# Swapping residues in a nanobody against a flavin reductase domain protein

The target, a bacterial FMN-binding flavin reductase domain protein: MSKNHFDQVDQAEFRQALGHFASGVTVITTQHENQPHGTTVSAFSSLSLNPPLVLVSIDTNATIHDLLIASEVFAVNILAEHAETLSRHFARRIPDKFSGISYTLGKLNVPLLEDAVASLECRLVARYPGGDHSIFVGEVLATRTYPQHQPLLYFRSQYERLHSKTVNLTTDTLSTTRT

The starting nanobody, numbered sequentially along its chain: QVQLQESGGGLVQAGGSLRLSCAASGSIDNVVSMGWYRQAPGKEREFVAGILSSGYTNYADSVKGRFTISRDNAKNTVYLQMNSLKPEDTAVYYCAVKQVKVINGVQFIRESKRYWGQGTQVTVSS

Backbone model:
Amino acid sequence: MSKNHFDQVDQAEFRQALGHFASGVTVITTQHENQPHGTTVSAFSSLSLNPPLVLVSIDTNATIHDLLIASEVFAVNILAEHAETLSRHFARRIPDKFSGISYTLGKLNVPLLEDAVASLECRLVARYPGGDHSIFVGEVLATRTYPQHQPLLYFRSQYERLHSKTVNLTTDTLSTTRT
Amino acid sequence: QVQLQESGGGLVQAGGSLRLSCAASGSIDNVVSMGWYRQAPGKEREFVAGILSSGYTNYADSVKGRFTISRDNAKNTVYLQMNSLKPEDTAVYYCAVKQVKVINGVQFIRESKRYWGQGTQVTVSS
Repeated sequence: MSKNHFDQVDQAEFRQALGHFASGVTVITTQHENQPHGTTVSAFSSLSLNPPLVLVSIDTNATIHDLLIASEVFAVNILAEHAETLSRHFARRIPDKFSGISYTLGKLNVPLLEDAVASLECRLVARYPGGDHSIFVGEVLATRTYPQHQPLLYFRSQYERLHSKTVNLTTDTLSTTRT
Repeated sequence: QVQLQESGGGLVQAGGSLRLSCAASGSIDNVVSMGWYRQAPGKEREFVAGILSSGYTNYADSVKGRFTISRDNAKNTVYLQMNSLKPEDTAVYYCAVKQVKVINGVQFIRESKRYWGQGTQVTVSS
């Protein structure tokens, strides 16, 4: 008697359940032989403090998948709230994604998108198989933050923003500190 | 170890064509990319064309539209078809491969190795 047989969960129900984990939005960028590449990724996580590691989950059929292995470097660009269009752009399956896109090169010679709250520059450590995706582990070698920006969020398949703090109207002027 | 044998270089007049070959042998499992680099006298080695194990190809801007990289997996051989050759293409052309270490399906990138061929001379006369 096989008591542990389970039908595979329905893919649509699975994606719906996953969408209830509110997250930021990232664009993973790399440069291979002087050509920039990038893709929008929500499956990002910190992994370790010592050594400083992160992971990203990339579809094995995505163009950037094998480019990451070849370049051995990438950046995690954690998007700012005004970058919804950039997120949609890098999620598309089109060839030259950097035409008309502003970026700088970081310490690892990887593209950094300035419409971000932070960027992490990583050297690739290892690639692990994970079904139809691969887990890429990166060691973080450089970071940049933009403390003036608020994050782009994703929840239930919708882009969201943090709520602004309410200005305290009990002061006599509106020139006091915002929260 | 990976051994690389280039062939197909030579002297050609401007506007002509050459086809370079690079045969890989030895311990060739887990080669993730193969490519061609070139070095002219007094210049640094520069990328020319590459092909990933997935079939993705990439070219230096100076050769786009004139050079074509391809691969024969059965022979573990990469080719560079060089058309419309110019005197500026004169260089020693090197084949290179990158190999990653794989244990139980895990690719360990920090232990990757790059191997180089001995080079083949391409000379384009005006």

All structures and binding outcomes here are predictions from modelling, not measurements.

## Mutant 1

Are the nanobody swaps V32W, L52R and R110H likely to strengthen binding? No, they probably weaken it greatly. In the parent (the best design so far), V32 in CDR1 and L52 in CDR2 rest on a target helix, while R110 in CDR3 touches target V125. No reliable pose emerges, so the responsible swap is unclear.

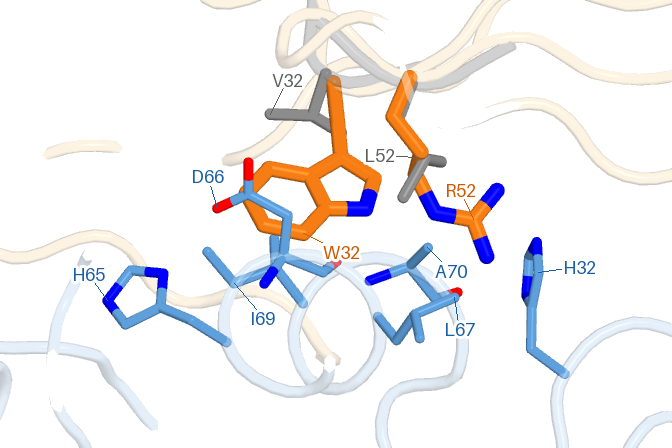
L52R and V32W overlaid on the parent's pose near target D66, L67 and I69, with old side chains gray, new ones orange and target residues blue. Throughout, dashed lines are the polar contacts of just the one model drawn; the description keeps to bonds found in a majority of the models.

## Mutant 2

Would K98L in CDR3 be a predicted gain or loss for binding? A loss. Lysine forms a salt bridge with target E72 and hydrogen-bonds to the backbone of target A70. Leucine merely leans on A70, apparently a poor trade for both polar links.

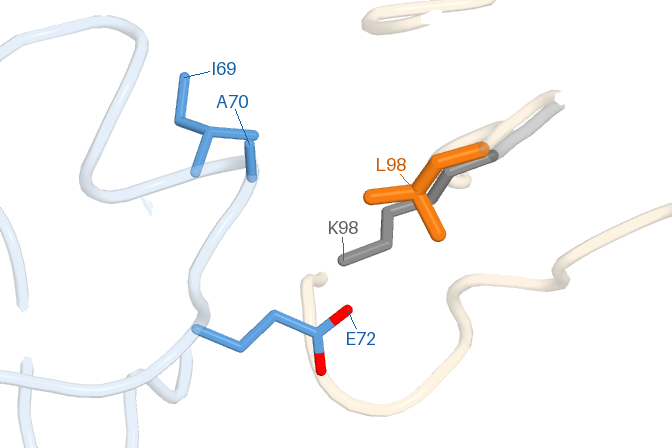
K98L beside target I69, A70 and E72.

## Mutant 3

If you tried G105V in CDR3, what would you anticipate for binding? A steep predicted decline, with no dependable pose. The glycine's backbone hydrogen-bonds to target R127, perhaps in a conformation that branched valine cannot easily adopt.

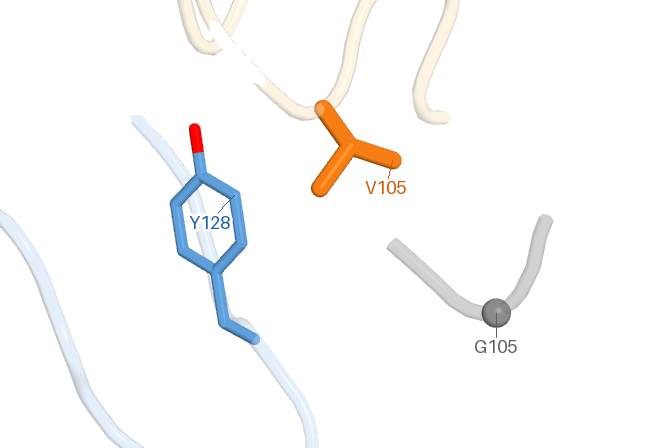
G105V overlaid on the parent's pose near target Y128.

## Mutant 4

Relative to the parent, is S54P in CDR2 modelled as tighter or looser? Much looser, and its placement becomes uncertain. Serine hydrogen-bonds to target D66; proline cannot donate that bond and may also distort the loop.

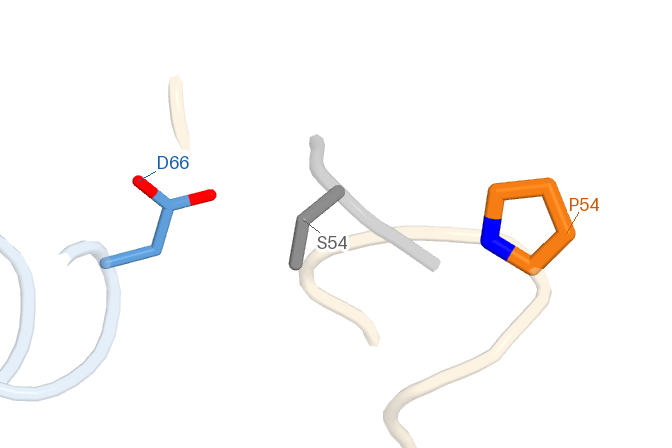
S54P overlaid on the parent's pose beside target D66.

## Mutant 5

What is the predicted verdict on V100L, I109Y and S112N, all in CDR3? Neutral, so the parent stays. Tyrosine keeps isoleucine's contacts with target E72 and strand residues L124 to A126, and adds target I69. However, N112 loses serine's hydrogen bond to E72, and L100 loses valine's faint touch on I69. Gains and losses may cancel.

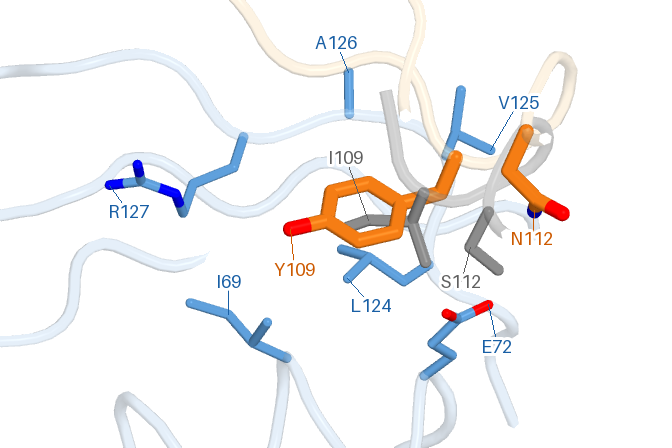
I109Y and S112N near target I69, E72 and L124 to R127.

## Mutant 6

Are N58S, I109R and R110L likely to strengthen binding? No, they probably weaken it. R109 gains a salt bridge with target E72, but leaves target A126 and lies near the like-charged target R123. In CDR2, S58 lacks asparagine's hydrogen bond to the backbone of target H32, and L110 lets go of target V125. Any of these losses could matter.

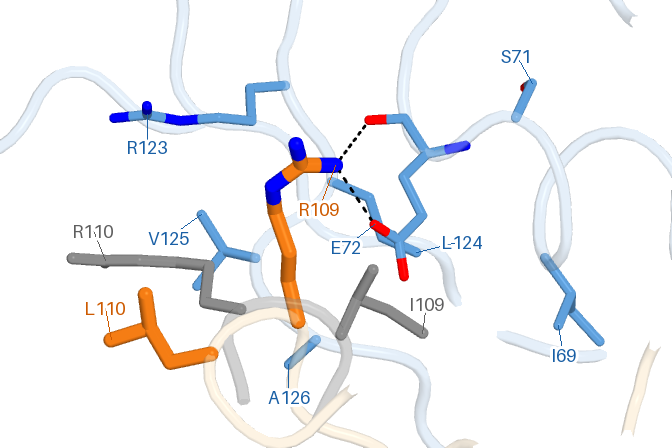
I109R and R110L near target E72 and R123 to A126.

## Mutant 7

Would Y56P in CDR2 be a computed gain or loss? A loss. Tyrosine hydrogen-bonds to target H37 and lies against H37, T63 and L67. Proline makes no lasting contact, presumably because it lacks the reach.

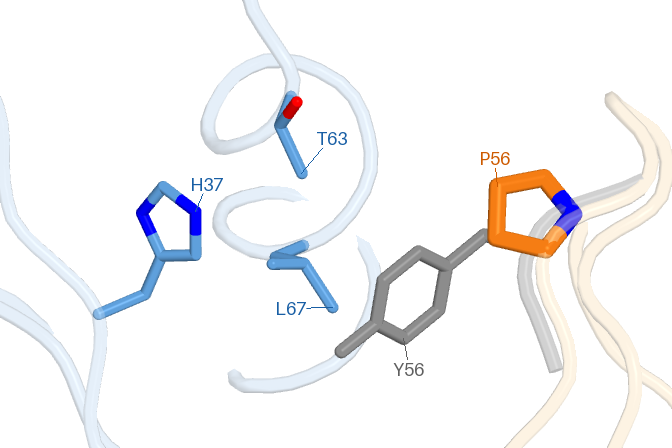
Y56P with target H37, T63 and L67.

## Mutant 8

What binding outcome would you anticipate from Y56L, Q107R and R110S? A sharp predicted decline, leaving no trustworthy pose. In the parent, Q107 in CDR3 hydrogen-bonds to target R127, so an arginine here could be repelled. The binder also gives up its Y56 ring and R110 side chain, so the cause remains open.

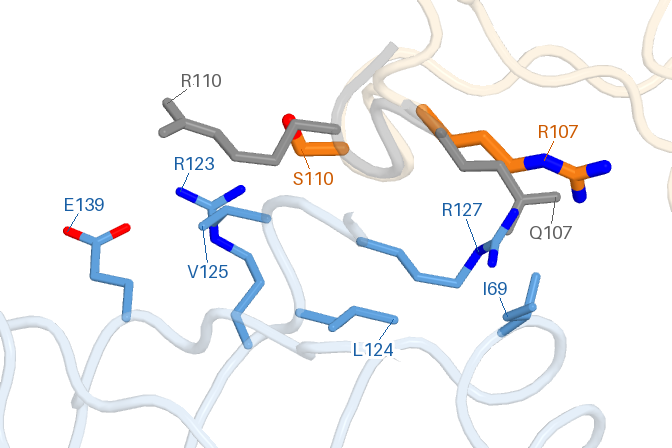
Q107R and R110S near target R123, V125 and R127.

## Mutant 9

Is the mutant with S54H, N58K and G105W predicted to bind more tightly or loosely than the parent? Far more loosely, with no convincing pose. The replaced residues hydrogen-bond to target D66, H32 and R127, respectively. Losing the glycine might suffice, given G105V, but this mutant cannot show that.

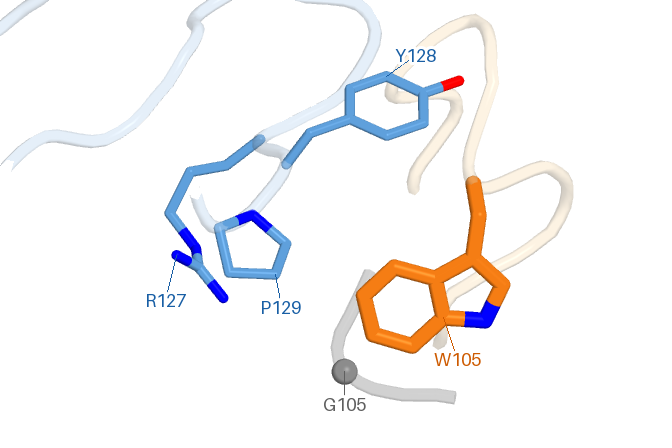
G105W overlaid on the parent's pose near target R127, Y128 and P129.

## Mutant 10

What is the modelled verdict on S54D, I109L and S112A? Strongly detrimental. D54 replaces a hydrogen bond to target D66 with a meeting of negative charges, a plausible penalty. L109 reaches target I69 but loses side-chain contact with target E72 and V125, and A112 cannot keep serine's bond to E72.

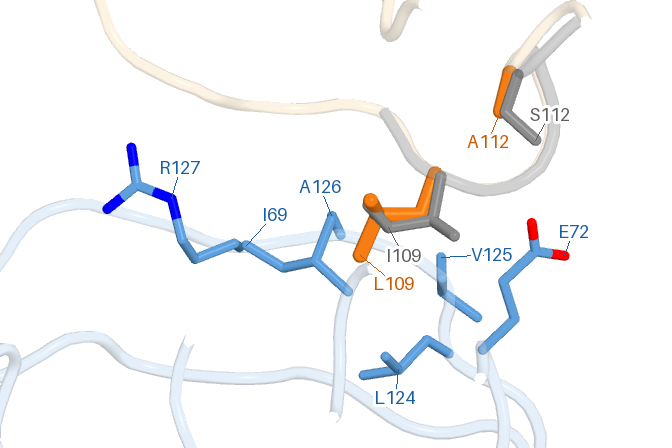
I109L and S112A near target I69, E72 and L124 to R127.

## Mutant 11

Are the CDR2 swaps S53K, S54N and Y56E likely to strengthen binding? No, weaker binding is expected. K53, like serine, only grazes target D66, while N54 hydrogen-bonds to target D66 and T63. E56 keeps T63 but loses target H37 and L67, so the missing ring may be the cost, as with Y56P.

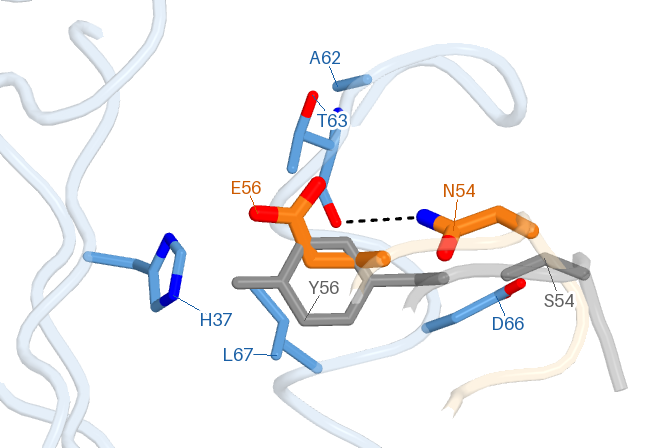
Y56E and S54N near target H37, T63, D66 and L67.

## Mutant 12

Would V32W alone be a predicted gain or loss? A loss. Tryptophan keeps valine's contact with target I69 and adds A70, but binder L52 leaves target L67 and binder Y56 loses its bond to target H37. The bulky ring may nudge CDR2 out of place.

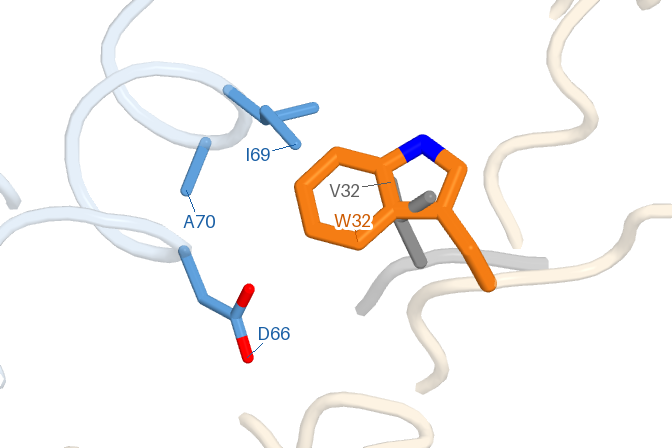
V32W beside target D66, I69 and A70.

## Mutant 13

If you tried I109F, what would you anticipate? A predicted improvement, making this the new parent. Phenylalanine retains isoleucine's contacts, including the backbone hydrogen bond with target V125, and extends to target I69 and R127. Binder F108 also settles onto target A126. Fuller packing between helix and strand seems to outweigh the loss of binder Y56's hydrogen bond and binder R110's contact with V125.

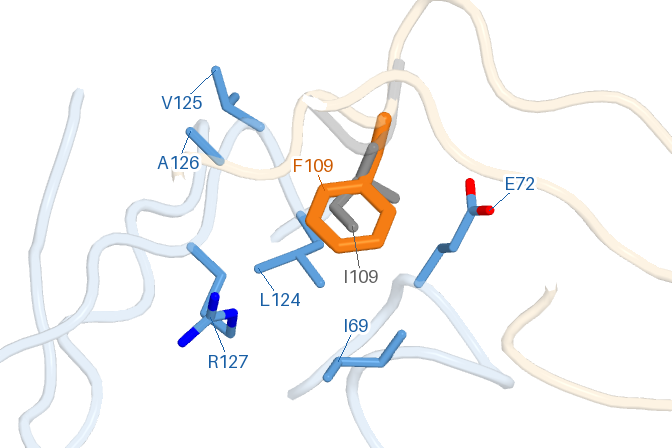
I109F among target I69, E72 and L124 to R127.

## Mutant 14

Relative to the new parent, is the mutant with S53R, G105E and R110T modelled as tighter or looser? Much looser, and it finds no reliable pose. Binder S53 and R110 have little contact to lose, so suspicion falls on replacing G105, whose backbone bonds to target R127.

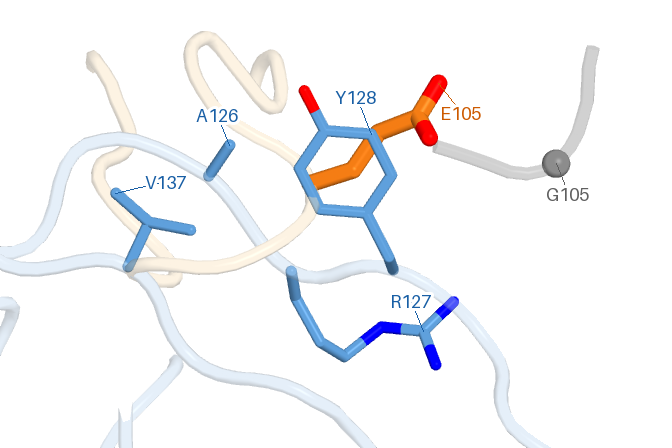
G105E overlaid on the parent's pose near target A126, R127 and Y128.

## Mutant 15

What is the predicted verdict on F108G in CDR3? Highly detrimental, with no well-defined complex. Glycine removes the ring resting on target A126 and may loosen the stretch of loop that pairs with the target strand.

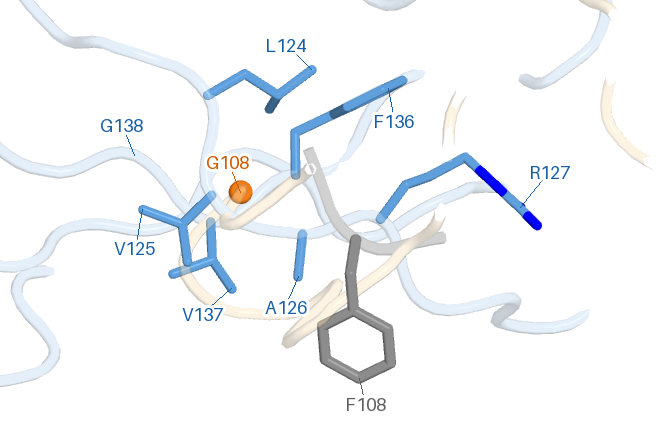
F108G overlaid on the parent's pose near target V125, A126 and V137.

## Mutant 16

Is G105E alone likely to strengthen binding? No, it probably weakens it severely, and the pose is again unresolved. Valine and glutamate differ in chemistry yet fare alike, suggesting that the loop depends on glycine's backbone freedom.

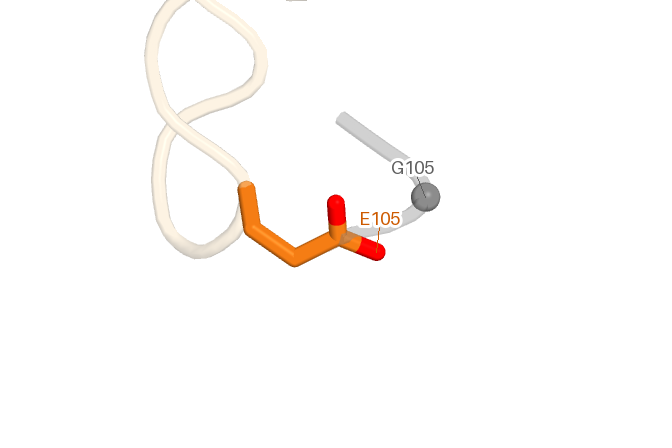
G105E overlaid on the parent's pose, with no target residue near enough to draw.

## Mutant 17

Would V32I, S53D and S112G be a computed gain or loss? A gain, and this becomes the parent. I32 stays on target I69, D53 makes no stable contact, and G112 gives up serine's bond to target E72. Binder L52 shifts from target L67 to I69, Y56 meets target D66, and Y59's backbone bonds to target Q35. This resettling of CDR2 may help, but no single swap can be credited.

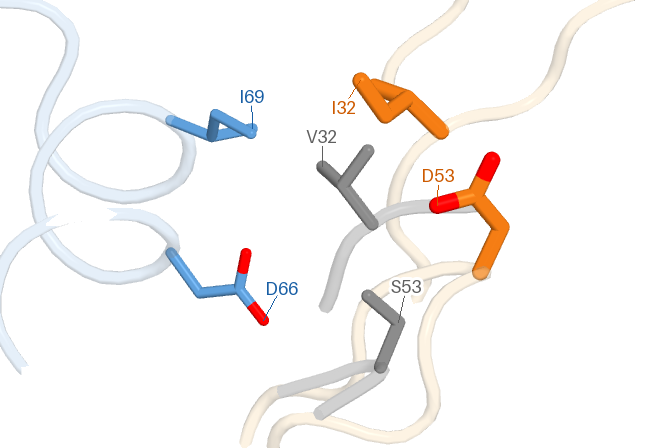
V32I and S53D near target D66 and I69.

## Mutant 18

What would you anticipate from D53R, Q107E and F109I? A predicted decline. R53 and E107 form salt bridges with target D66 and R127, respectively, but R53 also approaches the positive R127, and binder S54 loses its bond to D66. Isoleucine at 109 drops the ring's contacts with target A126 and R127. The new charge pairs apparently cannot offset these costs.

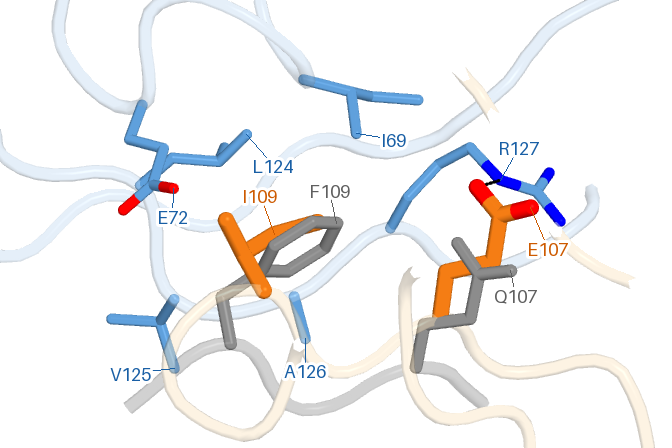
F109I and Q107E near target I69, E72 and L124 to R127.

## The final design

The best design is mutant 17, which carries V32I, S53D, I109F and S112G and is predicted to bind far better than the start, with a confidently modelled interface: QVQLQESGGGLVQAGGSLRLSCAASGSIDNVISMGWYRQAPGKEREFVAGILDSGYTNYADSVKGRFTISRDNAKNTVYLQMNSLKPEDTAVYYCAVKQVKVINGVQFFREGKRYWGQGTQVTVSS

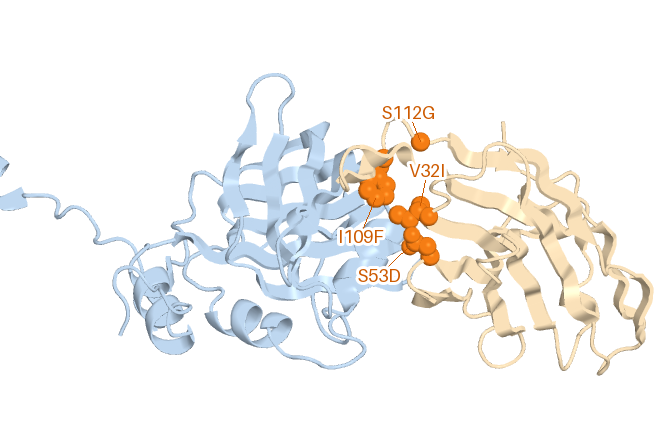
The final complex, with the target pale blue, the binder pale orange and side chains that differ from the start as orange spheres.

## What the target wants

The predictions favor a CDR3 that pairs its backbone with target V125 and R127, through binder positions 109 and 107. Phenylalanine at 109 spans the target's helix and strand, while F108 covers target A126. Glycine is favored at binder position 105, and lysine at 98 to pair with target E72.

Along the target helix, the predictions favor a modest aliphatic residue at binder position 32 against I69, a small hydrogen-bond donor at 54 for D66, and tyrosine at 56. The hydrogen bond from binder S112 appears dispensable.

They argue against replacing the binder's G105, stripping the ring from F108, or placing tryptophan at 32 or proline at 54 or 56. With less certainty, since these swaps come in groups, they discourage a negative charge at 54 and trading aromatic packing for extra salt bridges.